Substitutions in a minibinder against a Crinkler effector domain

The target was a Crinkler effector protein N-terminal domain-containing protein from Agaricales.

Target sequence: MKLNCLIEGESDVFVVPVGPEDVVSDLKKSIQSERVLGSLKDIDPHTLALWKPKNLNLIAAKPRNALVEHIGFLGDELSKFADELEAVDSVFSIFSTQPLRDYIHIIVKVPRTSE

Starting binder sequence: SSPEERERIELIRIYTEQIGIFSRRLQEVVEAIRSGSISEAEFRKLARQLTGLIADHIAKIRALL

Folding the sequences together gives this model.
């Protein structure tokens, strides 16, 4: 199964393959590894928060420039339209069938540096 | 109603709620330019982005009707 992932604040959608025995914790590691040369350099995978849209047809993956704006203007109201995934949950239980390629399946929140 | 019809109505509800959020953000942007908190260039950028999102969501609702 393949999941379209997006780091909150970015416009670059990336695809992460998942196996039938993967839990969300495994998915966090795969996400970090995919972006280890970029924005997830030096990020502990377990600190990533993964959010699944309550309706998988909600957030279109294109056009990319609209995607940053869409999620950005939702801001702290994202939780009304997405659920945070629990690290021990089976990914295949969460995504019972391959979701449509044209949509965002996972929003990745990176922990902020303390201010 | 069929499962497909229920899904369609739920999407319309969700898009409507998001239009409301974007409209509130636009009101905040209008207040920011009125108070001098943002530049005219920044106001035009944000207003274009928000109205574009609203228009896109209206188009999505219309496509479901």
């Amino acid at each position: 199964m393949k999941l379209n992932c997006l780091i909150e604040g970015e416009s670059d959608v990336f695809v992460v393959p998942v196996g039938p025995e993967d839990v969300v914790s495994d998915l966090k590691k795969s996400i970090q590894s995919e972006r280890v040369l970029g924005s997830l350099k030096d990020i502990d995978p377990h600190t990533l928060a993964l959010w699944k849209p309550k309706n998988l047809n909600l957030i279109a993956a294109k056009p990319r420039n609209a995607l940053v704006e869409h999620i950005g203007f939702l801001g702290d109201e994202l939780s009304k339209f997405a659920d945070e995934l629990e690290a021990v949950d089976s990914v295949f239980s969460i995504f019972s069938t391959q979701p449509l390629r044209d949509y965002i399946h996972i929003i990745v929140k990176v922990p902020r540096t303390s201010e | 109603s069929s499962p497909e019809e229920r899904e369609r109505i739920e999407l319309i509800r969700i898009y409507t709620e998001q239009i409301g959020i974007f409209s509130r953000r636009l009101q905040e942007v209008v207040e920011a330019i009125r108070s001098g908190s943002i530049s005219e260039a920044e106001f035009r950028k944000l207003a274009r982005q928000l109205t574009g999102l609203i228009a896109d969501h209206i188009a999505k609702i219309r496509a479901l009707l």

All structures and binding effects were predicted computationally, not measured.

Round 1 made Ile21Val in the binder's first helix, where isoleucine lay against the target's Glu77 and Phe81. Due to this substitution, the predicted interaction was reinforced. Valine kept both contacts and added target Leu74, so the shorter branched side chain may have let the helix settle more snugly. This became the working design.

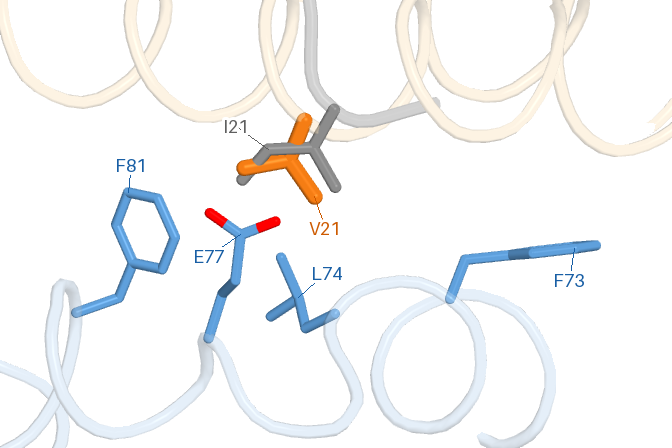
Ile21Val near target Phe73, Leu74, Glu77 and Phe81, with the old side chain gray, the new one orange and target residues blue. Only one of the repeated predictions is pictured each time, with dashes for its possible hydrogen bonds; the description keeps to bonds found in a majority of the models.

Round 2 combined Gln18Glu and Phe22Val. Gln18 had hydrogen-bonded to target His70 and touched Leu58, Leu74 and Phe81, while Phe22 rested on target Phe73 and Leu74. The pair seemed to hurt predicted binding badly. No reliable pose emerged. Losing the aromatic ring could have opened a gap, but the two effects were not separable, and both substitutions were dropped.

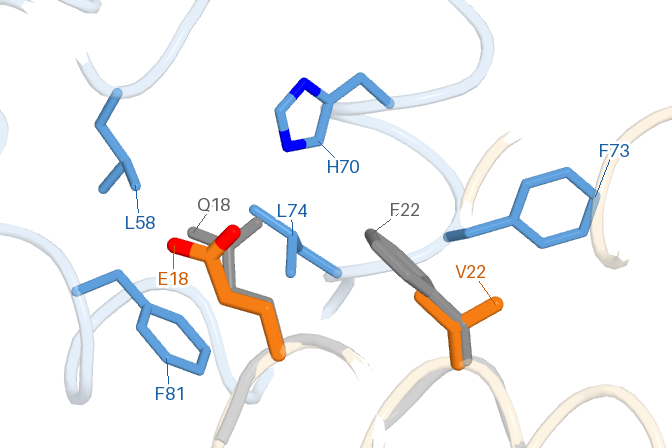
Gln18Glu and Phe22Val laid onto the earlier pose, near target Leu58, His70, Phe73, Leu74 and Phe81.

Round 3 tried Glu7Asn, early in the first helix, where glutamate had no stable target contact. With Asn7 in place, the target was predicted to be engaged far worse than by the working design. The binder could not be placed with confidence, which the contacts did not explain. The working design kept Glu7.

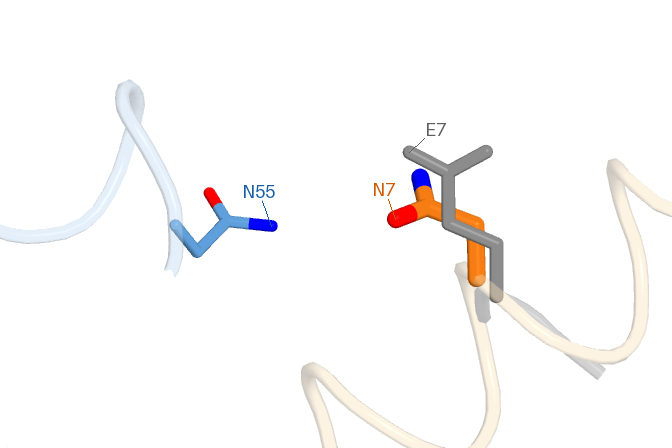
Glu7Asn laid onto the earlier pose, near target Asn55.

Round 4 paired Glu7Asn with Gln18Glu, replacing the noncontacting glutamate and the glutamine bonded to target His70. Together, the substitutions greatly enhanced predicted affinity. Asn7 hydrogen-bonded to target Asn55, and Glu18 kept the glutamine's contacts while also packing against His70. Binder Leu11 picked up target Asn57, and binder Leu53 touched target Glu69. A carboxylate may suit the histidine, and exchanging both residues preserved net charge. Since each had appeared in a poorer variant, the gain seemed to depend on the combination. Both were carried forward.

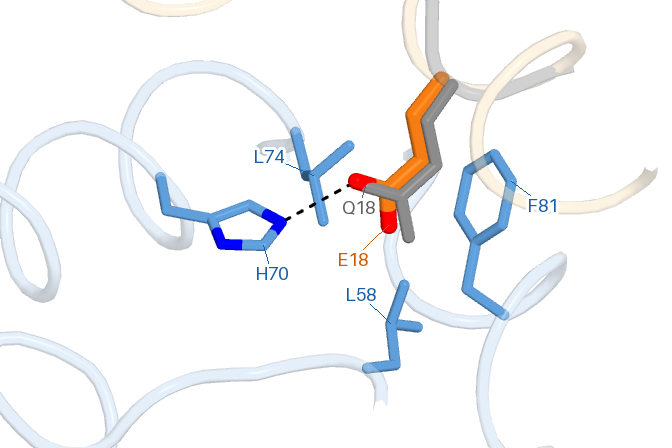
Gln18Glu among target Leu58, His70, Leu74 and Phe81.

Round 5 made Ile14Phe, at a first-helix position touching target Leu58 and Phe81. In this model, it appeared to leave the binder better at binding the target. Phenylalanine held those contacts and reached the target's loop residues Lys54 and Asn55, probably because the broad ring covered more surface. Binder Glu10 also gained a hydrogen bond to Asn55, and binder Arg25 packed against target Phe73. Phe14 joined the working design.

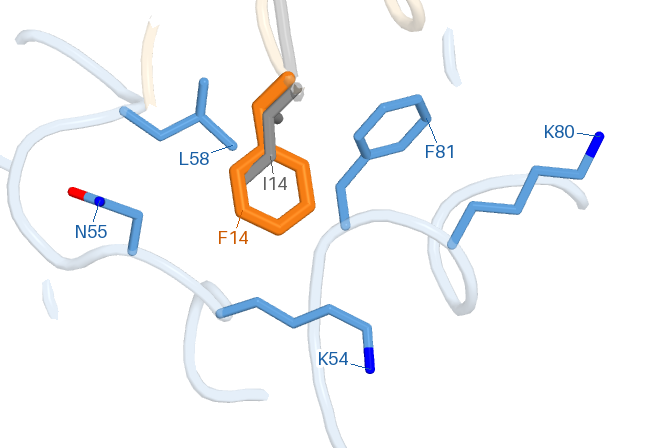
Ile14Phe near target Lys54, Asn55, Leu58, Lys80 and Phe81.

Round 6 introduced Gln49Leu and Leu50Ser in the second helix. Both original residues touched target Phe73, and Gln49 also packed against and hydrogen-bonded to target Glu69. The outcome was a large loss of predicted binding. Leu49 kept the packing but could not form the hydrogen bond, and Ser50 still touched Phe73 with much less nonpolar surface. Binder Leu46 lost Phe73, although binder Phe22 gained target His70. Either substitution could have been responsible, and neither was kept.

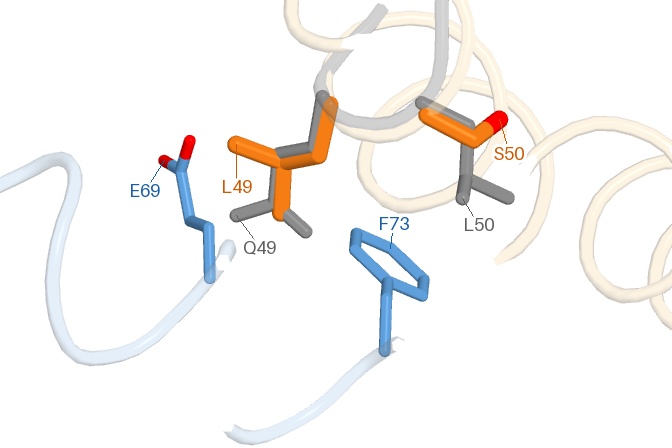
Gln49Leu and Leu50Ser beside target Glu69 and Phe73.

Round 7 tested Lys45Leu, a second-helix position without lasting target contact. Due to this substitution, the modelled interaction was severely undermined. No dependable pose was found, and the contacts offered no explanation. Lys45 stayed.

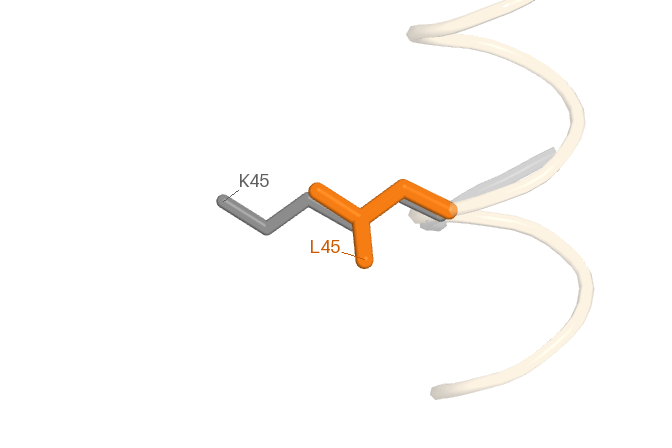
Lys45Leu laid onto the earlier pose, with no target residue close enough to draw.

Round 8 made Glu10Asp, shortening a side chain that hydrogen-bonded to target Asn55. This seemed not to matter for predicted binding. Aspartate made the same hydrogen bond, suggesting that either acid could reach the loop. The working design retained Glu10.

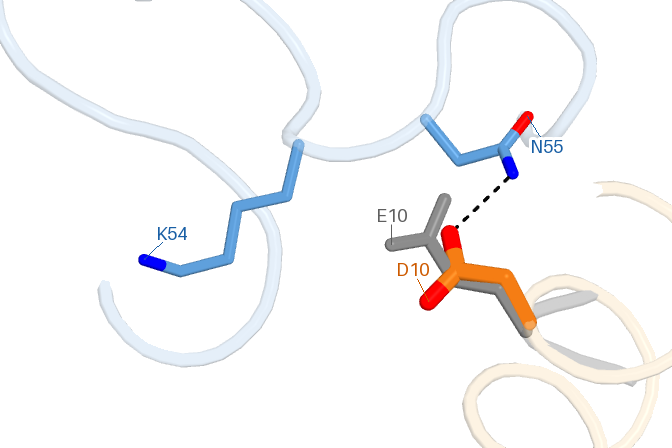
Glu10Asp near target Lys54 and Asn55.

Round 9 tried Glu17Met, where the first-helix glutamate lay against target Phe81. With Met17 in place, the target was predicted to be engaged much worse than by the working design. The pose became uncertain. Methionine might ordinarily suit an aromatic neighbor, so the lost charge may have mattered, perhaps because target Lys80 was nearby, though Glu17 had shown no salt bridge. The substitution was dropped.

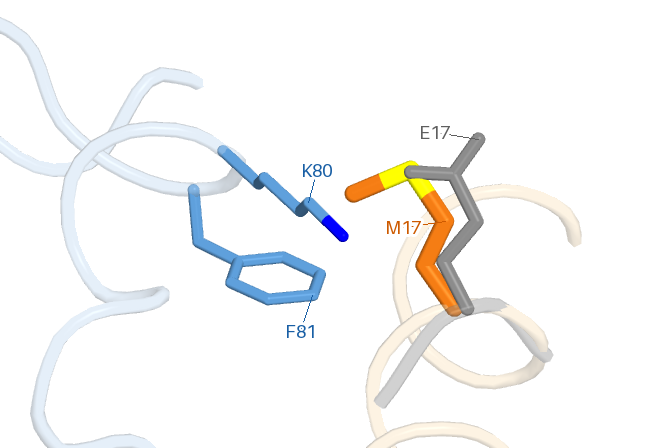
Glu17Met laid onto the earlier pose, near target Lys80 and Phe81.

Round 10 combined Arg24Tyr and Gln49Asn. Arg24 had formed a salt bridge with target Glu77 while sitting near the like-charged Lys80, and Gln49 had hydrogen-bonded to target Glu69 and touched Phe73. The substitutions sharply reduced predicted affinity. There was no trustworthy pose to inspect. Tyrosine could not preserve the salt bridge, and asparagine may have been too short for Glu69, but their effects could not be separated. Neither was adopted.

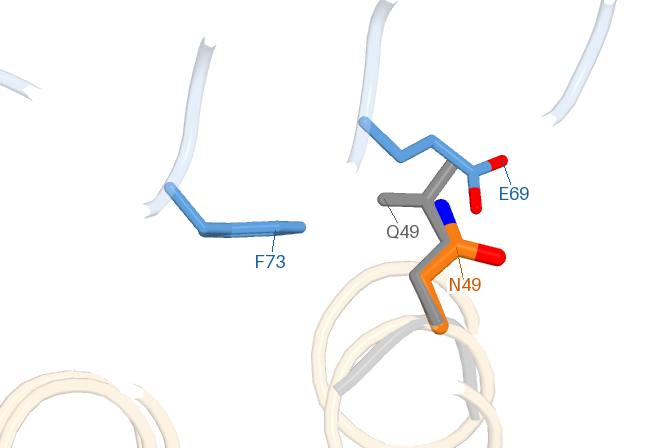
Gln49Asn laid onto the earlier pose, beside target Glu69 and Phe73.

Round 11 made Glu31Arg, reversing a charge late in the first helix that had no persistent target contact. In this model, the binder appeared no better or worse at binding the target. Arginine found no steady partner either, probably being too far from the interface. Glu31 remained.

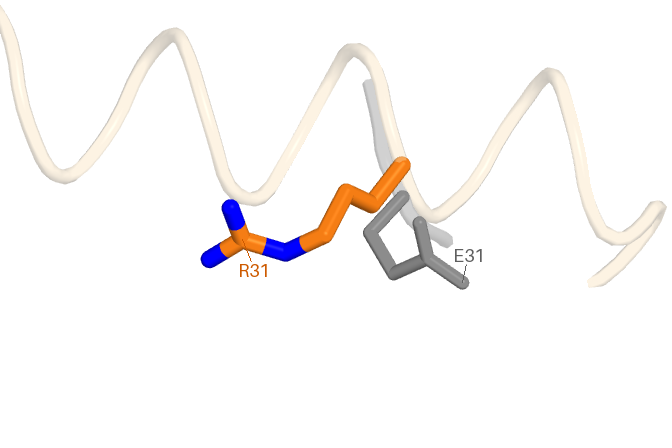
Glu31Arg, with no target residue close enough to draw.

Round 12 paired Arg25Ser with His57Glu. Binder Arg25 had hydrogen-bonded to the backbone of target Phe73 and Leu74, packed against Phe73 and formed salt bridges with Asp76 and Glu77. Binder His57 only grazed target His70. The outcome was a large predicted loss of binding. No convincing pose was obtained. Serine lacked the reach and charge for the arginine's network, a plausible cause, although Glu57 may have contributed. Both were discarded.

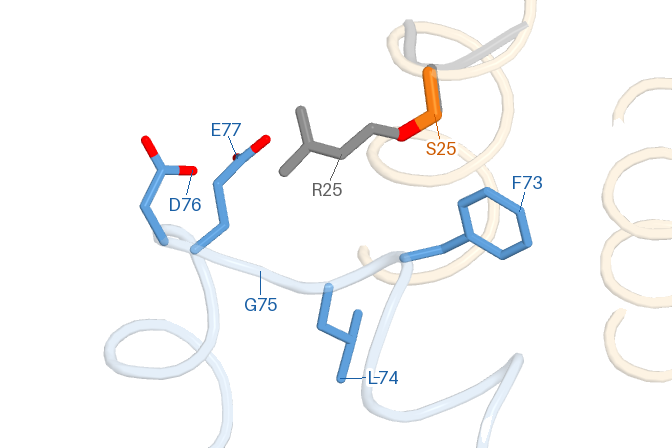
Arg25Ser laid onto the earlier pose, near target Phe73, Leu74, Gly75, Asp76 and Glu77.

Round 13 tested Leu50Phe, where the second-helix leucine rested on target Phe73. Due to this substitution, the predicted interaction was strongly undermined. The new ring still touched Phe73, but binder Arg25 and Leu46 no longer packed there, suggesting that it crowded its neighbors. Leu50 was retained.

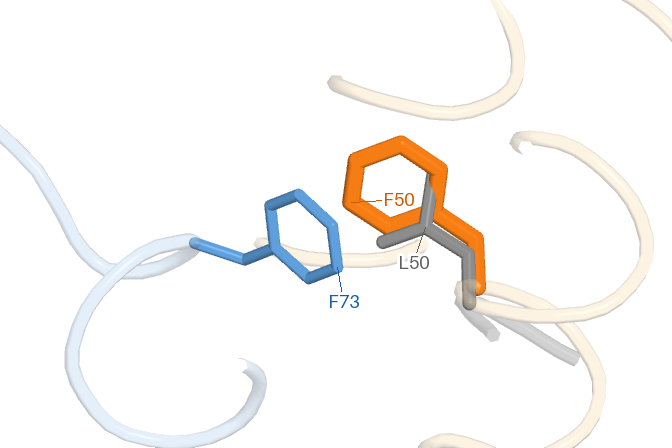
Leu50Phe beside target Phe73.

Round 14 combined Glu17Asp and Ser35Ala. Glu17 touched target Phe81, while Ser35 had no regular target contact. The pair seemed to make little difference to predicted binding. Asp17 still touched Phe81, and Ala35 made no steady contact. Set beside the methionine result, this suggested that charge mattered more than length at position 17. The working design was unchanged.

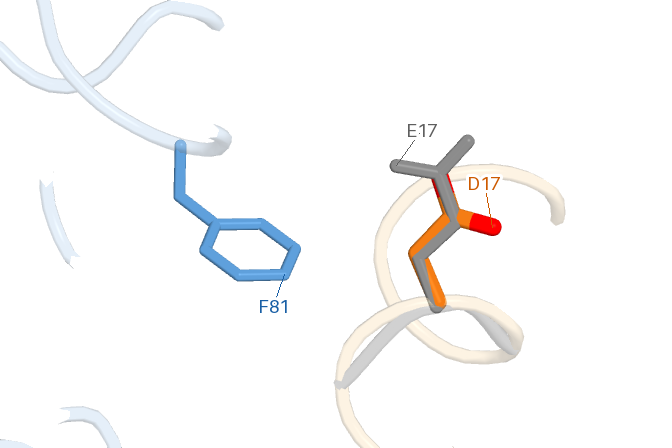
Glu17Asp beside target Phe81.

Round 15 made Leu11Tyr, at a first-helix position nestled against target Asn55, Asn57 and Leu58. With Tyr11 in place, modelled engagement of the target was far worse than with the working design. The binder had no well-defined pose, possibly because the ring was too bulky to fit against this loop. Leu11 stayed.

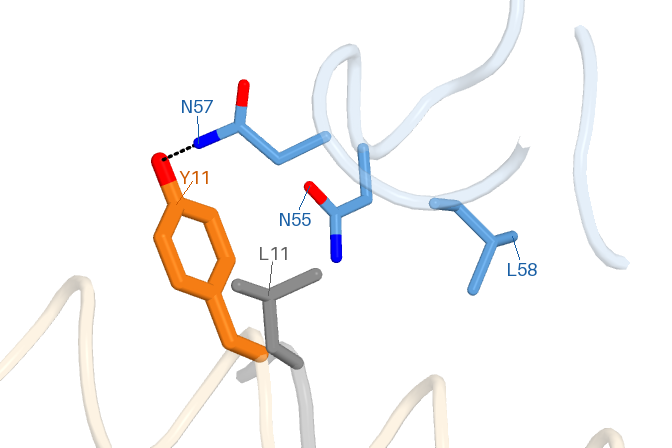
Leu11Tyr laid onto the earlier pose, near target Asn55, Asn57 and Leu58.

Round 16 tried Leu50Tyr, again replacing the leucine against target Phe73. The substitution greatly reduced predicted affinity. Tyrosine touched Phe73 and binder His57 gained packing against target His70, but binder Arg25 lost its packing with Phe73 and binder Glu18 lost target Leu58. As with phenylalanine, a larger ring seemed to disturb the surrounding fit, and it was not kept.

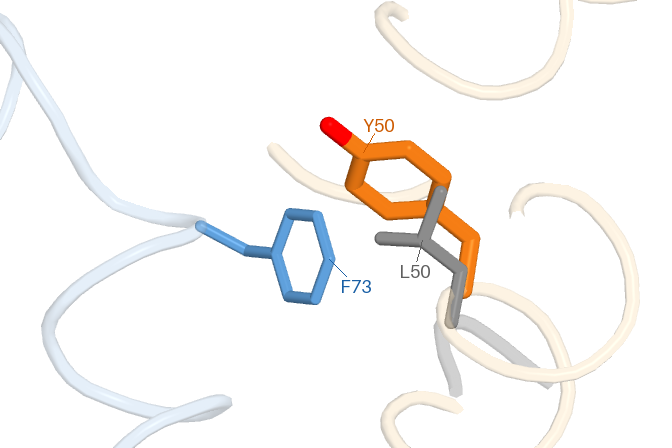
Leu50Tyr beside target Phe73.

The best design was the one from round 5, carrying Glu7Asn, Ile14Phe, Gln18Glu and Ile21Val. It had a confidently modelled interface and was predicted to bind far better than the starting design.

Final binder sequence: SSPEERNRIELIRFYTEEIGVFSRRLQEVVEAIRSGSISEAEFRKLARQLTGLIADHIAKIRALL

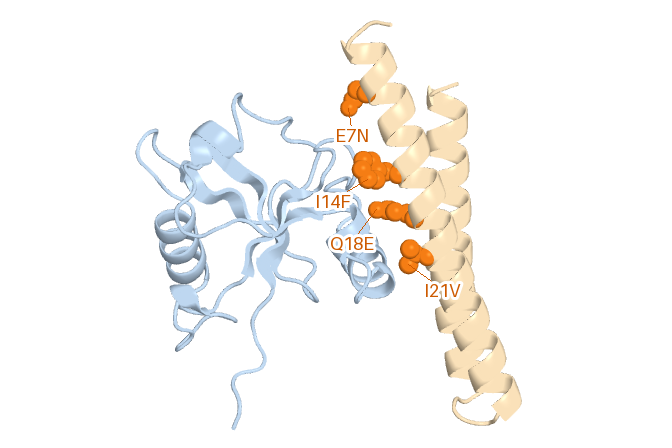
The final complex, with the target pale blue, the binder pale orange and side chains that differ from the start shown as orange spheres.

For this target, the predictions favored nonpolar packing over Leu58, Leu74 and Phe81, with an aromatic ring at binder position 14, a compact valine at 21 and leucine at 11. Target Phe73 was covered by binder Phe22, Leu46, Leu50 and Leu53, with leucine the best side chain tried at 50.

Around that core, the favored design placed binder Asn7 and an acid at 10 against target Asn55, and binder Glu18 against target His70, with Asn7 and Glu18 best adopted together. It also kept an acid at 17. Binder Arg24 and Arg25 met the target's acidic Asp76–Glu77 loop, and binder Gln49 bonded to target Glu69, although these three were changed only alongside other residues.

The predictions argued against tyrosine at binder position 11, aromatic rings at 50, methionine at 17 and leucine at 45, and cautioned against shrinking Phe22 or removing those salt bridges and hydrogen bonds. Positions 31 and 35 tolerated the substitutions tried, but lack of target contact did not guarantee that a position was free to change.